Substitutions in a nanobody against a Leptotrichia wadei cupin domain protein

Target, the cupin domain protein from Leptotrichia wadei: MKKIAKHNHENEEIIFTVLKGKMEIFLNETEKHILVPRDILYFDGVNFINGFALEDSEVSVTLIKNKRIKKGCIL

Starting nanobody, numbered sequentially along the chain: QVQLQESGGGLVQPGGSLRLSCAASGSIGSIEYMGWYRQAPGKQREPVAISASDGSTDYAEPVKGRFTISRDNAQNKVYLQMNSLKPEDTAVYYCWLLPRGARPSSWGQGTQVTVSS

All structures here are modelled, and every effect on binding is a prediction drawn from them, not a measurement.

Round 1 makes D54S+P104K in the starting nanobody, the initial working design. Asp54 in CDR2 rests against target Lys67, and Pro104 in CDR3 grazes target Leu35 and Ile40. Is the pair favourable or unfavourable for binding?

Result: Neither; it looks neutral in the model, and the working design stays. Ser54 has no steady partner and binder Ala52 leaves target Lys67, but binder Glu32 and Tyr33 gain a salt bridge and a hydrogen bond, respectively, to that lysine. Lys104 packs on target Leu41, and binder Arg103 reaches target Leu27. Gains and losses may cancel.

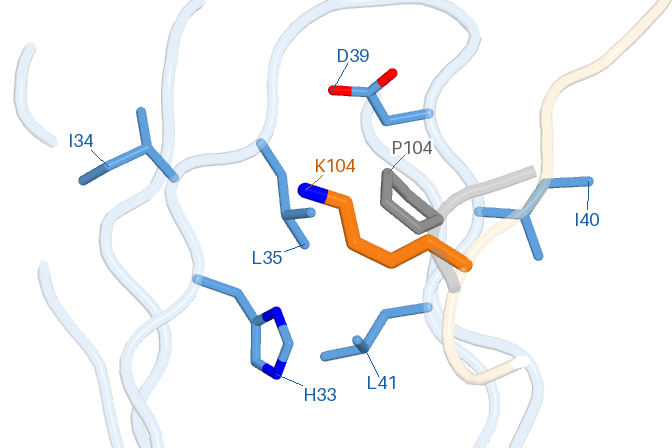
P104K near target Leu35, Asp39, Ile40 and Leu41, with the old side chain gray, the new one orange and target residues blue. These views use one predicted model apiece and draw its polar contacts as dashes; a bond that most other predictions lack is treated as absent in the text.

Round 2 tries Y33M+S56Y. Tyr33 in CDR1 hydrogen-bonds to target Glu13 and packs against it, Tyr42, Ile64 and Lys67. Ser56 in CDR2 only brushes that lysine. What is your best estimate: is binding strengthened, weakened or preserved?

Result: Weakened, by this estimate, with no reliable placement of the nanobody. Methionine has neither tyrosine's hydroxyl nor its flat ring, a plausible cost, though Tyr56 could also contribute.

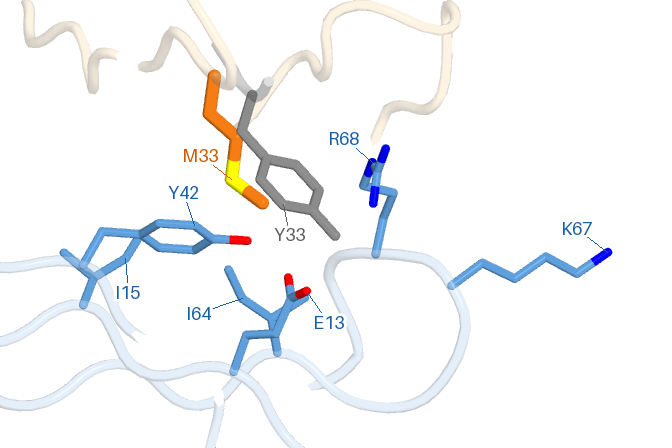
Y33M among target Glu13, Tyr42, Ile64 and Lys67.

Round 3 brings E32D+D58Y+S106T. Glu32 in CDR1 lies against target Tyr42. Asp58 in CDR2 packs and forms a salt bridge with target Arg68, and hydrogen-bonds to the Ile69 backbone. Ser106 in CDR3 skims target Arg38, Asp39 and Ile40. Does this variant weaken or strengthen the association?

Result: It is predicted to weaken it, and the binding geometry becomes uncertain. Losing the negative charge beside target Arg68 is one possible cause.

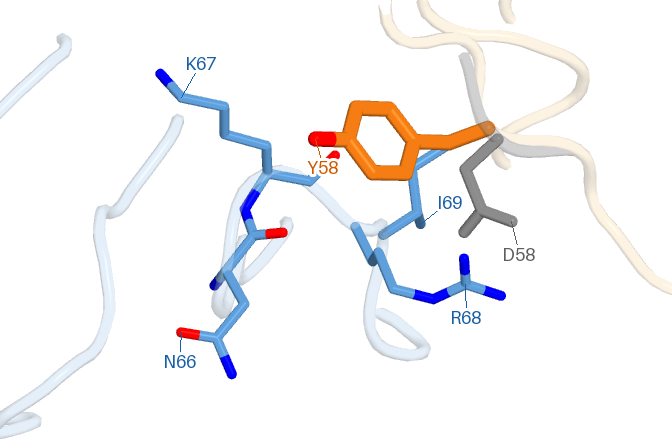
D58Y near target Lys67, Arg68 and Ile69, overlaid on the working design's pose.

Round 4 is D54S+P104G, again changing the aspartate against target Lys67 and the proline near target Leu35 and Ile40. Does the variant retain, exceed or fall short of the working design's binding?

Result: It falls short in the prediction, with no dependable bound arrangement. The only difference from round 1 is glycine instead of lysine at 104, so glycine is the poorer choice alongside Ser54. It probably loosens CDR3, and it has no side chain to pack.

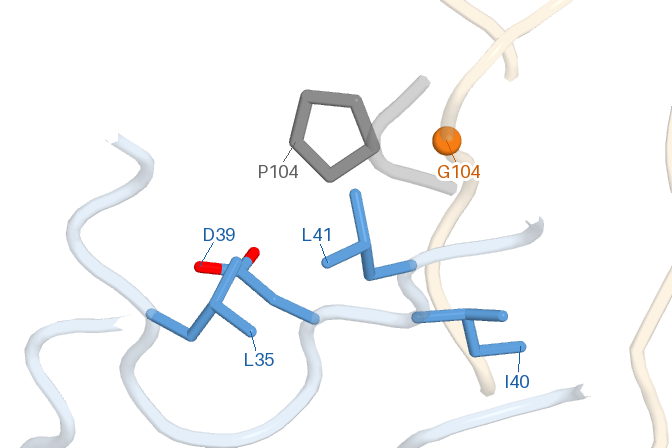
P104G beside target Leu35, Asp39, Ile40 and Leu41.

Round 5 combines D58Q+S105V+S106W. Asp58 holds target Arg68 and Ile69. In CDR3, Ser105 makes a backbone-to-backbone hydrogen bond with target Ile40, and Ser106 lightly touches the same stretch. How would you characterise the impact on the bound state?

Result: The modelled bound state is destabilised and poorly defined. Glutamine cannot form the salt bridge, and two larger side chains may crowd the place where the backbones meet.

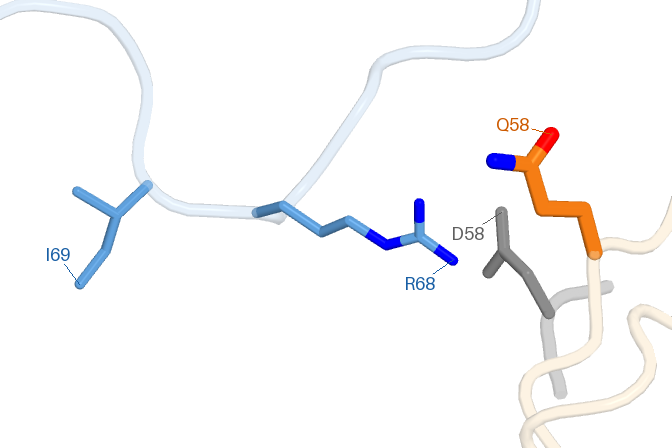
D58Q next to target Arg68 and Ile69.

Round 6 tests G29S+D58S+L98D. Gly29 in CDR1 has no lasting target contact, Asp58 pairs with target Arg68, and Leu98 in CDR3 packs on target Ile15 and Tyr42. Is this favourable or unfavourable for binding?

Result: Unfavourable, as computed, and the model cannot dock the variant with confidence. Aspartate at 98 would put a charge against a largely nonpolar surface, which may add to the cost of changing Asp58.

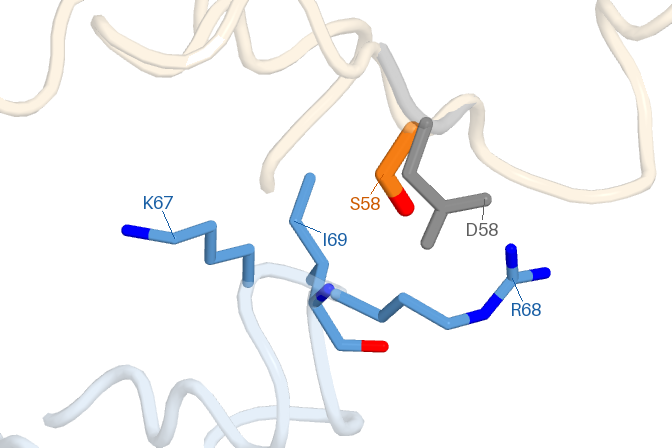
D58S near target Lys67, Arg68 and Ile69, superposed on the working design's pose.

Round 7 places L98P+S105A+S106D in CDR3. Leu98 covers target Ile15 and Tyr42, Ser105 bonds to the target Ile40 backbone, and Ser106 sits loosely by target Arg38, Asp39 and Ile40. Would you estimate stronger, weaker or preserved binding?

Result: Weaker, by this estimate, with no trustworthy pose. Proline could distort the base of the loop, and Asp106 might be repelled by target Asp39. Alanine can still make the backbone bond, so it is a less obvious suspect.

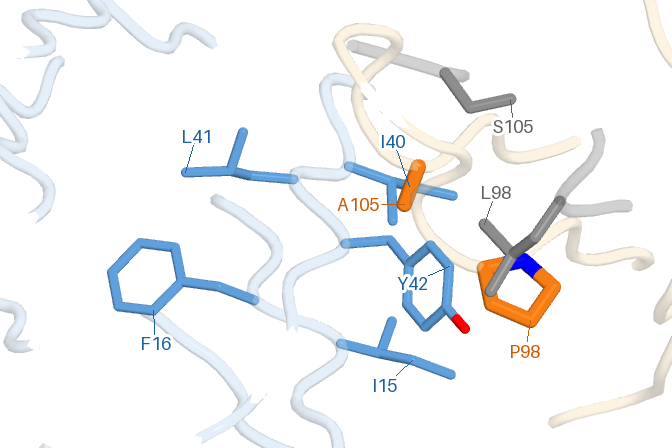
L98P and S105A with target Ile15, Ile40, Leu41 and Tyr42, laid onto the working design's pose.

Round 8 introduces D58N+R103Y+S105T. Asp58 engages target Arg68 and Ile69, Arg103 in CDR3 packs on target Leu41, and Ser105 pairs with the target Ile40 backbone. Is the association weakened or strengthened?

Result: Weakened, the model suggests, and the nanobody's position is unresolved. Asparagine keeps aspartate's shape without its charge, but the two CDR3 substitutions prevent a clean test of that charge.

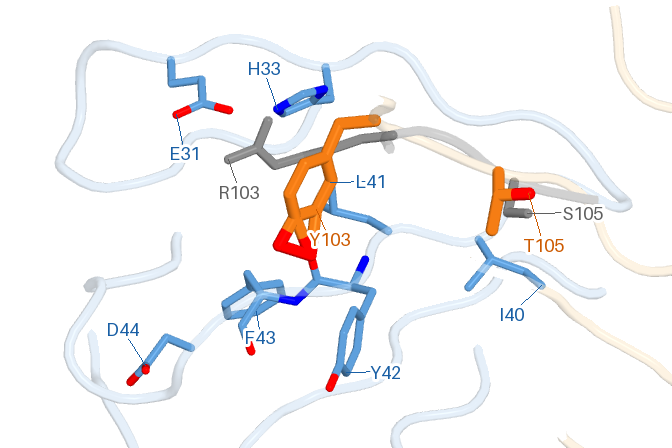
R103Y and S105T near target Glu31, His33, Ile40, Leu41 and Phe43.

Round 9 applies D58Y+R103I+S105Y to the same binder residues, which meet target Arg68 and Ile69, Leu41, and Ile40, respectively. Is the working design's binding retained, exceeded or not reached?

Result: Predicted binding falls short, again without a credible docking. Both rounds remove Asp58's charge and Arg103's long, positive side chain, so either loss could matter, as could replacing the small Ser105.

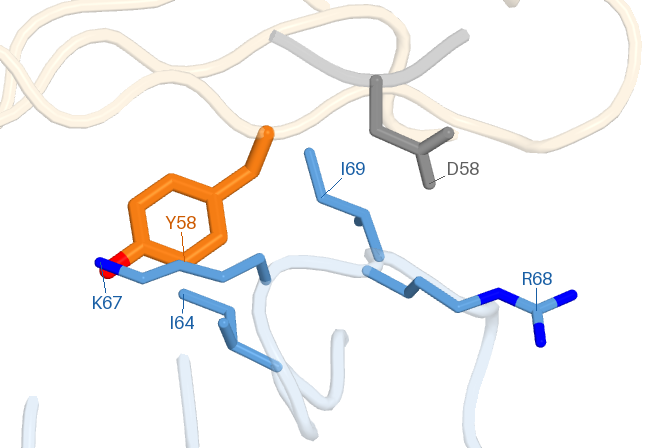
D58Y beside target Ile64, Lys67, Arg68 and Ile69.

Round 10 makes Y33D+S53T+D54W. Tyr33 bonds to target Glu13 and packs among Tyr42, Ile64 and Lys67. In CDR2, Ser53 has no consistent contact and Asp54 leans on target Lys67. What happens to the bound state?

Result: It is destabilised in the calculation, and no clear pose emerges. Asp33 would give up the ring's packing and bring a like charge toward target Glu13. The bulk of Trp54 may also interfere.

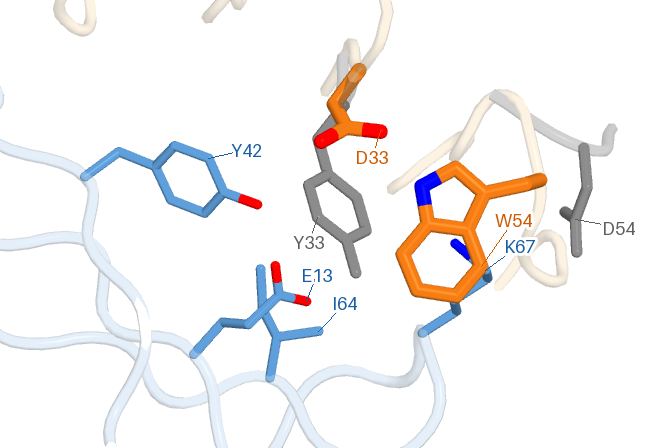
Y33D and D54W with target Glu13, Tyr42, Ile64 and Lys67, overlaid on the working design's pose.

Round 11 tries Y33D+I50W+W96V. Tyr33 sits among target Glu13, Tyr42, Ile64 and Lys67, Ile50 in CDR2 packs on target Ile64 and Ile69, and Trp96 in CDR3 on target Ile15. Are these substitutions favourable or unfavourable for binding?

Result: Unfavourable, by prediction, leaving the binding mode in doubt. Besides removing the tyrosine, they may overfill one hydrophobic contact and underfill another.

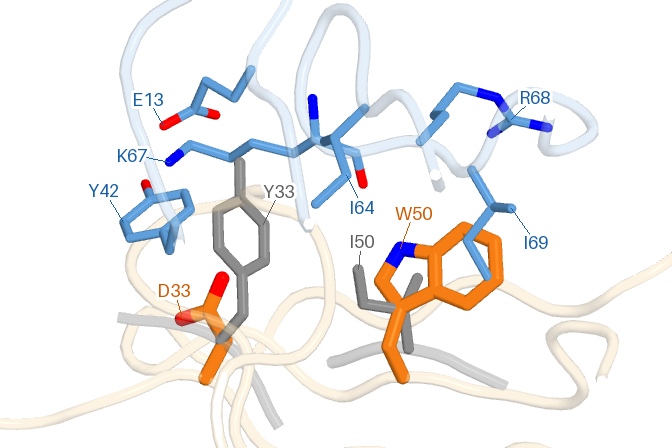
I50W and Y33D near target Glu13, Tyr42, Ile64 and Ile69, superposed on the working design's pose.

Round 12 is E32D+L98T+A102S. Glu32 packs on target Tyr42, Leu98 on target Ile15 and Tyr42, and Ala102 in CDR3 has no regular partner. By your best estimate, does this strengthen, weaken or preserve binding?

Result: It strengthens it, by this estimate, and becomes the working design. Asp32 and Thr98 keep their predecessors' partners, while Ser102 lightly touches target Leu41, Tyr42 and Phe43. Threonine, unlike the aspartate and proline tried at 98, offers a methyl group for packing and suits an extended backbone. Still, such similar contacts do not explain the gain or show which substitution supplies it.

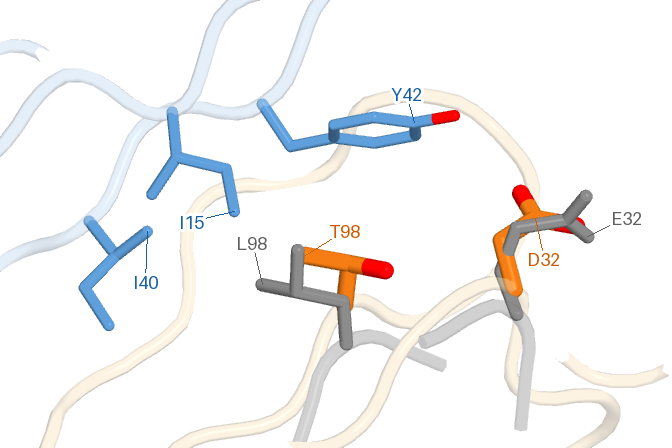
L98T and E32D beside target Ile15, Ile40 and Tyr42.

Round 13 adds D32Y+A52Y to this new working design. Asp32 rests on target Tyr42, and Ala52 in CDR2 on target Lys67. Does the variant weaken or strengthen the association?

Result: It weakens the predicted association greatly, and the model finds no convincing placement. Two aromatic rings may not fit where short side chains already reach the target.

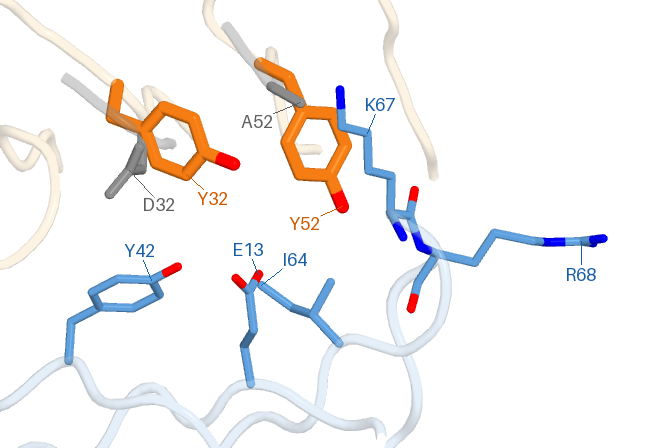
A52Y and D32Y near target Glu13, Tyr42, Ile64 and Lys67.

Round 14 tests Y33E+I50Q+P104F. Tyr33 bonds to target Glu13 amid its packing partners, Ile50 meets target Ile64 and Ile69, and Pro104 now packs on target His33 and Leu41. Does binding match, exceed or fall short of the working design's?

Result: It falls far short, as modelled, with an unreliable pose. Glu33 would face the acidic target Glu13, and Gln50 would put a polar group against two isoleucines. The part played by Phe104 cannot be separated out.

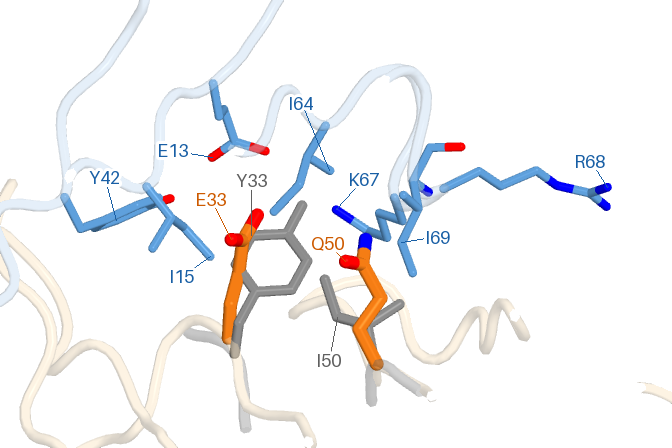
Y33E and I50Q with target Glu13, Tyr42, Ile64 and Ile69, laid onto the working design's pose.

Round 15 makes S30K+D32E in CDR1. Ser30 has no stable target contact, and Asp32, which packs on target Tyr42, reverts to glutamate. How would you describe the effect on the bound state?

Result: The computed bound state is stabilised, and this variant becomes the working design. Glu32 still packs on target Tyr42, and Lys30 finds no steady partner, so the contacts leave the improvement unexplained.

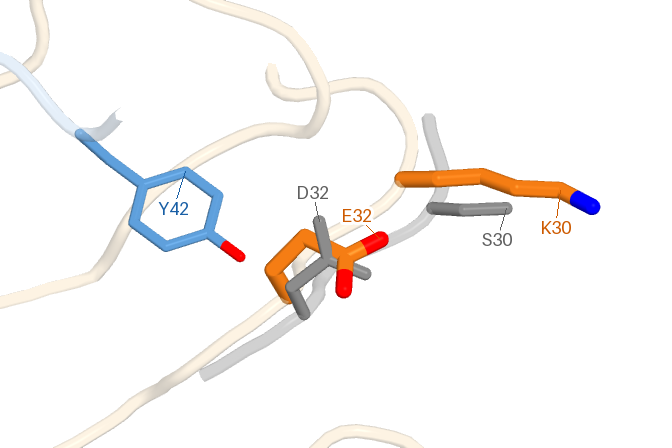
D32E and S30K, shown with target Tyr42.

Round 16 brings D58T+P99F+P104K. In the current model Asp58 packs on target Arg68 and bonds to the Ile69 backbone, without the earlier salt bridge. Pro99 in CDR3 grazes target Tyr42, and Pro104 brushes target His33, Ile40 and Leu41. Is the set favourable or unfavourable for binding?

Result: Unfavourable in the prediction, despite several new contacts. Thr58 packs on target Arg68 and Ile69 and bonds to the Lys67 backbone instead. Phe99 only grazes target Tyr42. Lys104 forms a salt bridge with target Asp39, bonds to the Ile34 backbone and packs on Leu35. Binder Arg103 gains packing on target Leu27, a salt bridge with Glu31 and a backbone bond with Tyr42. Binder Thr98, however, loses target Ile15, and that loss or the altered bonding at 58 may outweigh the additions.

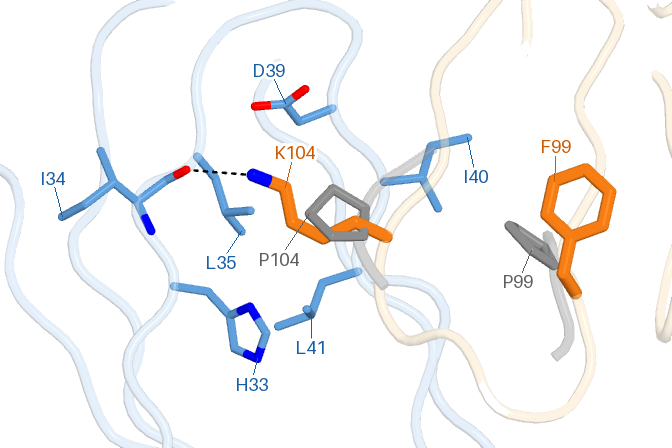
P104K and P99F, shown with target His33, Ile34, Leu35, Asp39 and Leu41.

Round 17 combines E32D+P99F+P104I. Glu32 packs on target Tyr42, Pro99 skims the same ring, and Pro104 lies loosely by target His33, Ile40 and Leu41. Do you expect binding to be strengthened, weakened or preserved?

Result: Greatly strengthened, by this estimate, and the variant is carried forward. Asp32 hydrogen-bonds to target Tyr42, despite the like charge of target Glu13 nearby. Phe99 and Ile104 make only light contacts, but binder Arg103 again engages target Leu27, Glu31 and the Tyr42 backbone. Replacing the prolines may let CDR3 settle against the target. Round 16 shows that these arginine contacts are not enough alone; here Asp58 and the packing of Thr98 on target Ile15 also survive. No single substitution can be credited.

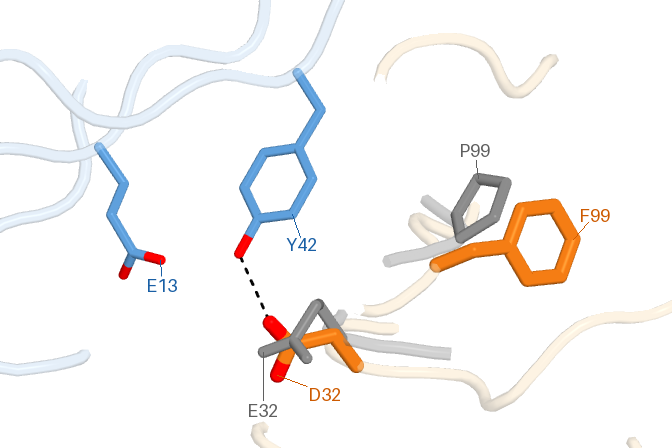
E32D and P99F near target Glu13 and Tyr42.

The best design overall comes from round 17. It carries S30K+E32D+L98T+P99F+A102S+P104I, has a confidently modelled interface and is predicted to bind far better than the start.

Final nanobody: QVQLQESGGGLVQPGGSLRLSCAASGSIGKIDYMGWYRQAPGKQREPVAISASDGSTDYAEPVKGRFTISRDNAQNKVYLQMNSLKPEDTAVYYCWLTFRGSRISSWGQGTQVTVSS

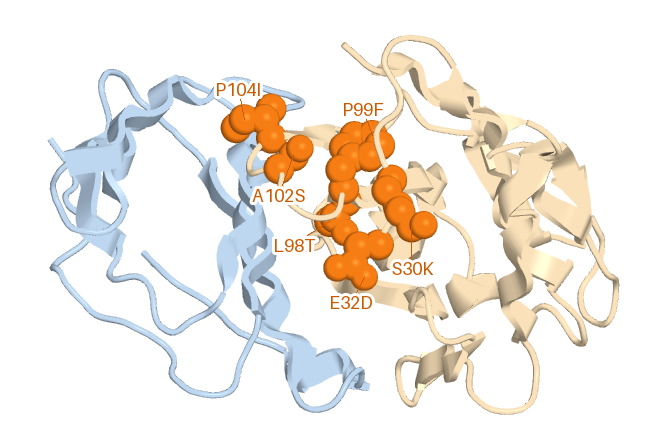
The whole final complex, with the target pale blue, the binder pale orange and side chains that differ from the start as orange spheres.

The predictions favour a binder that covers the target's hydrophobic strand residues and pairs with its exposed backbone. Binder Tyr33 supplies a ring for target Tyr42 and Ile64 and a hydroxyl for Glu13. Binder Ile50 gives aliphatic packing on target Ile64 and Ile69, while Trp96 and the compact Thr98 cover target Ile15. A short acid at binder position 32 bonds to target Tyr42, though glutamate also appears in an improved design, and binder Asp58 holds target Arg68 and the Ile69 backbone.

Along CDR3, the models favour a long, positive Arg103 that reaches target Glu31, with isoleucine at 104 and phenylalanine at 99 in the best combination. Binder Arg103, Ser105 and framework Trp107 bond backbone to backbone with target Tyr42, Ile40 and Arg38, respectively. The framework adds hydrogen bonds from Trp107 to target Thr17 and from Tyr37 to target Thr62, both present from the start and never varied.

The predictions argue against replacing binder Tyr33, Ile50, Asp58, Arg103 or Ser105, against glycine at 104 or aspartate or proline at 98, and against tyrosines at 32 and 52 together. Because substitutions always come in groups, these cautions are firmer for the combinations tried than for any one residue.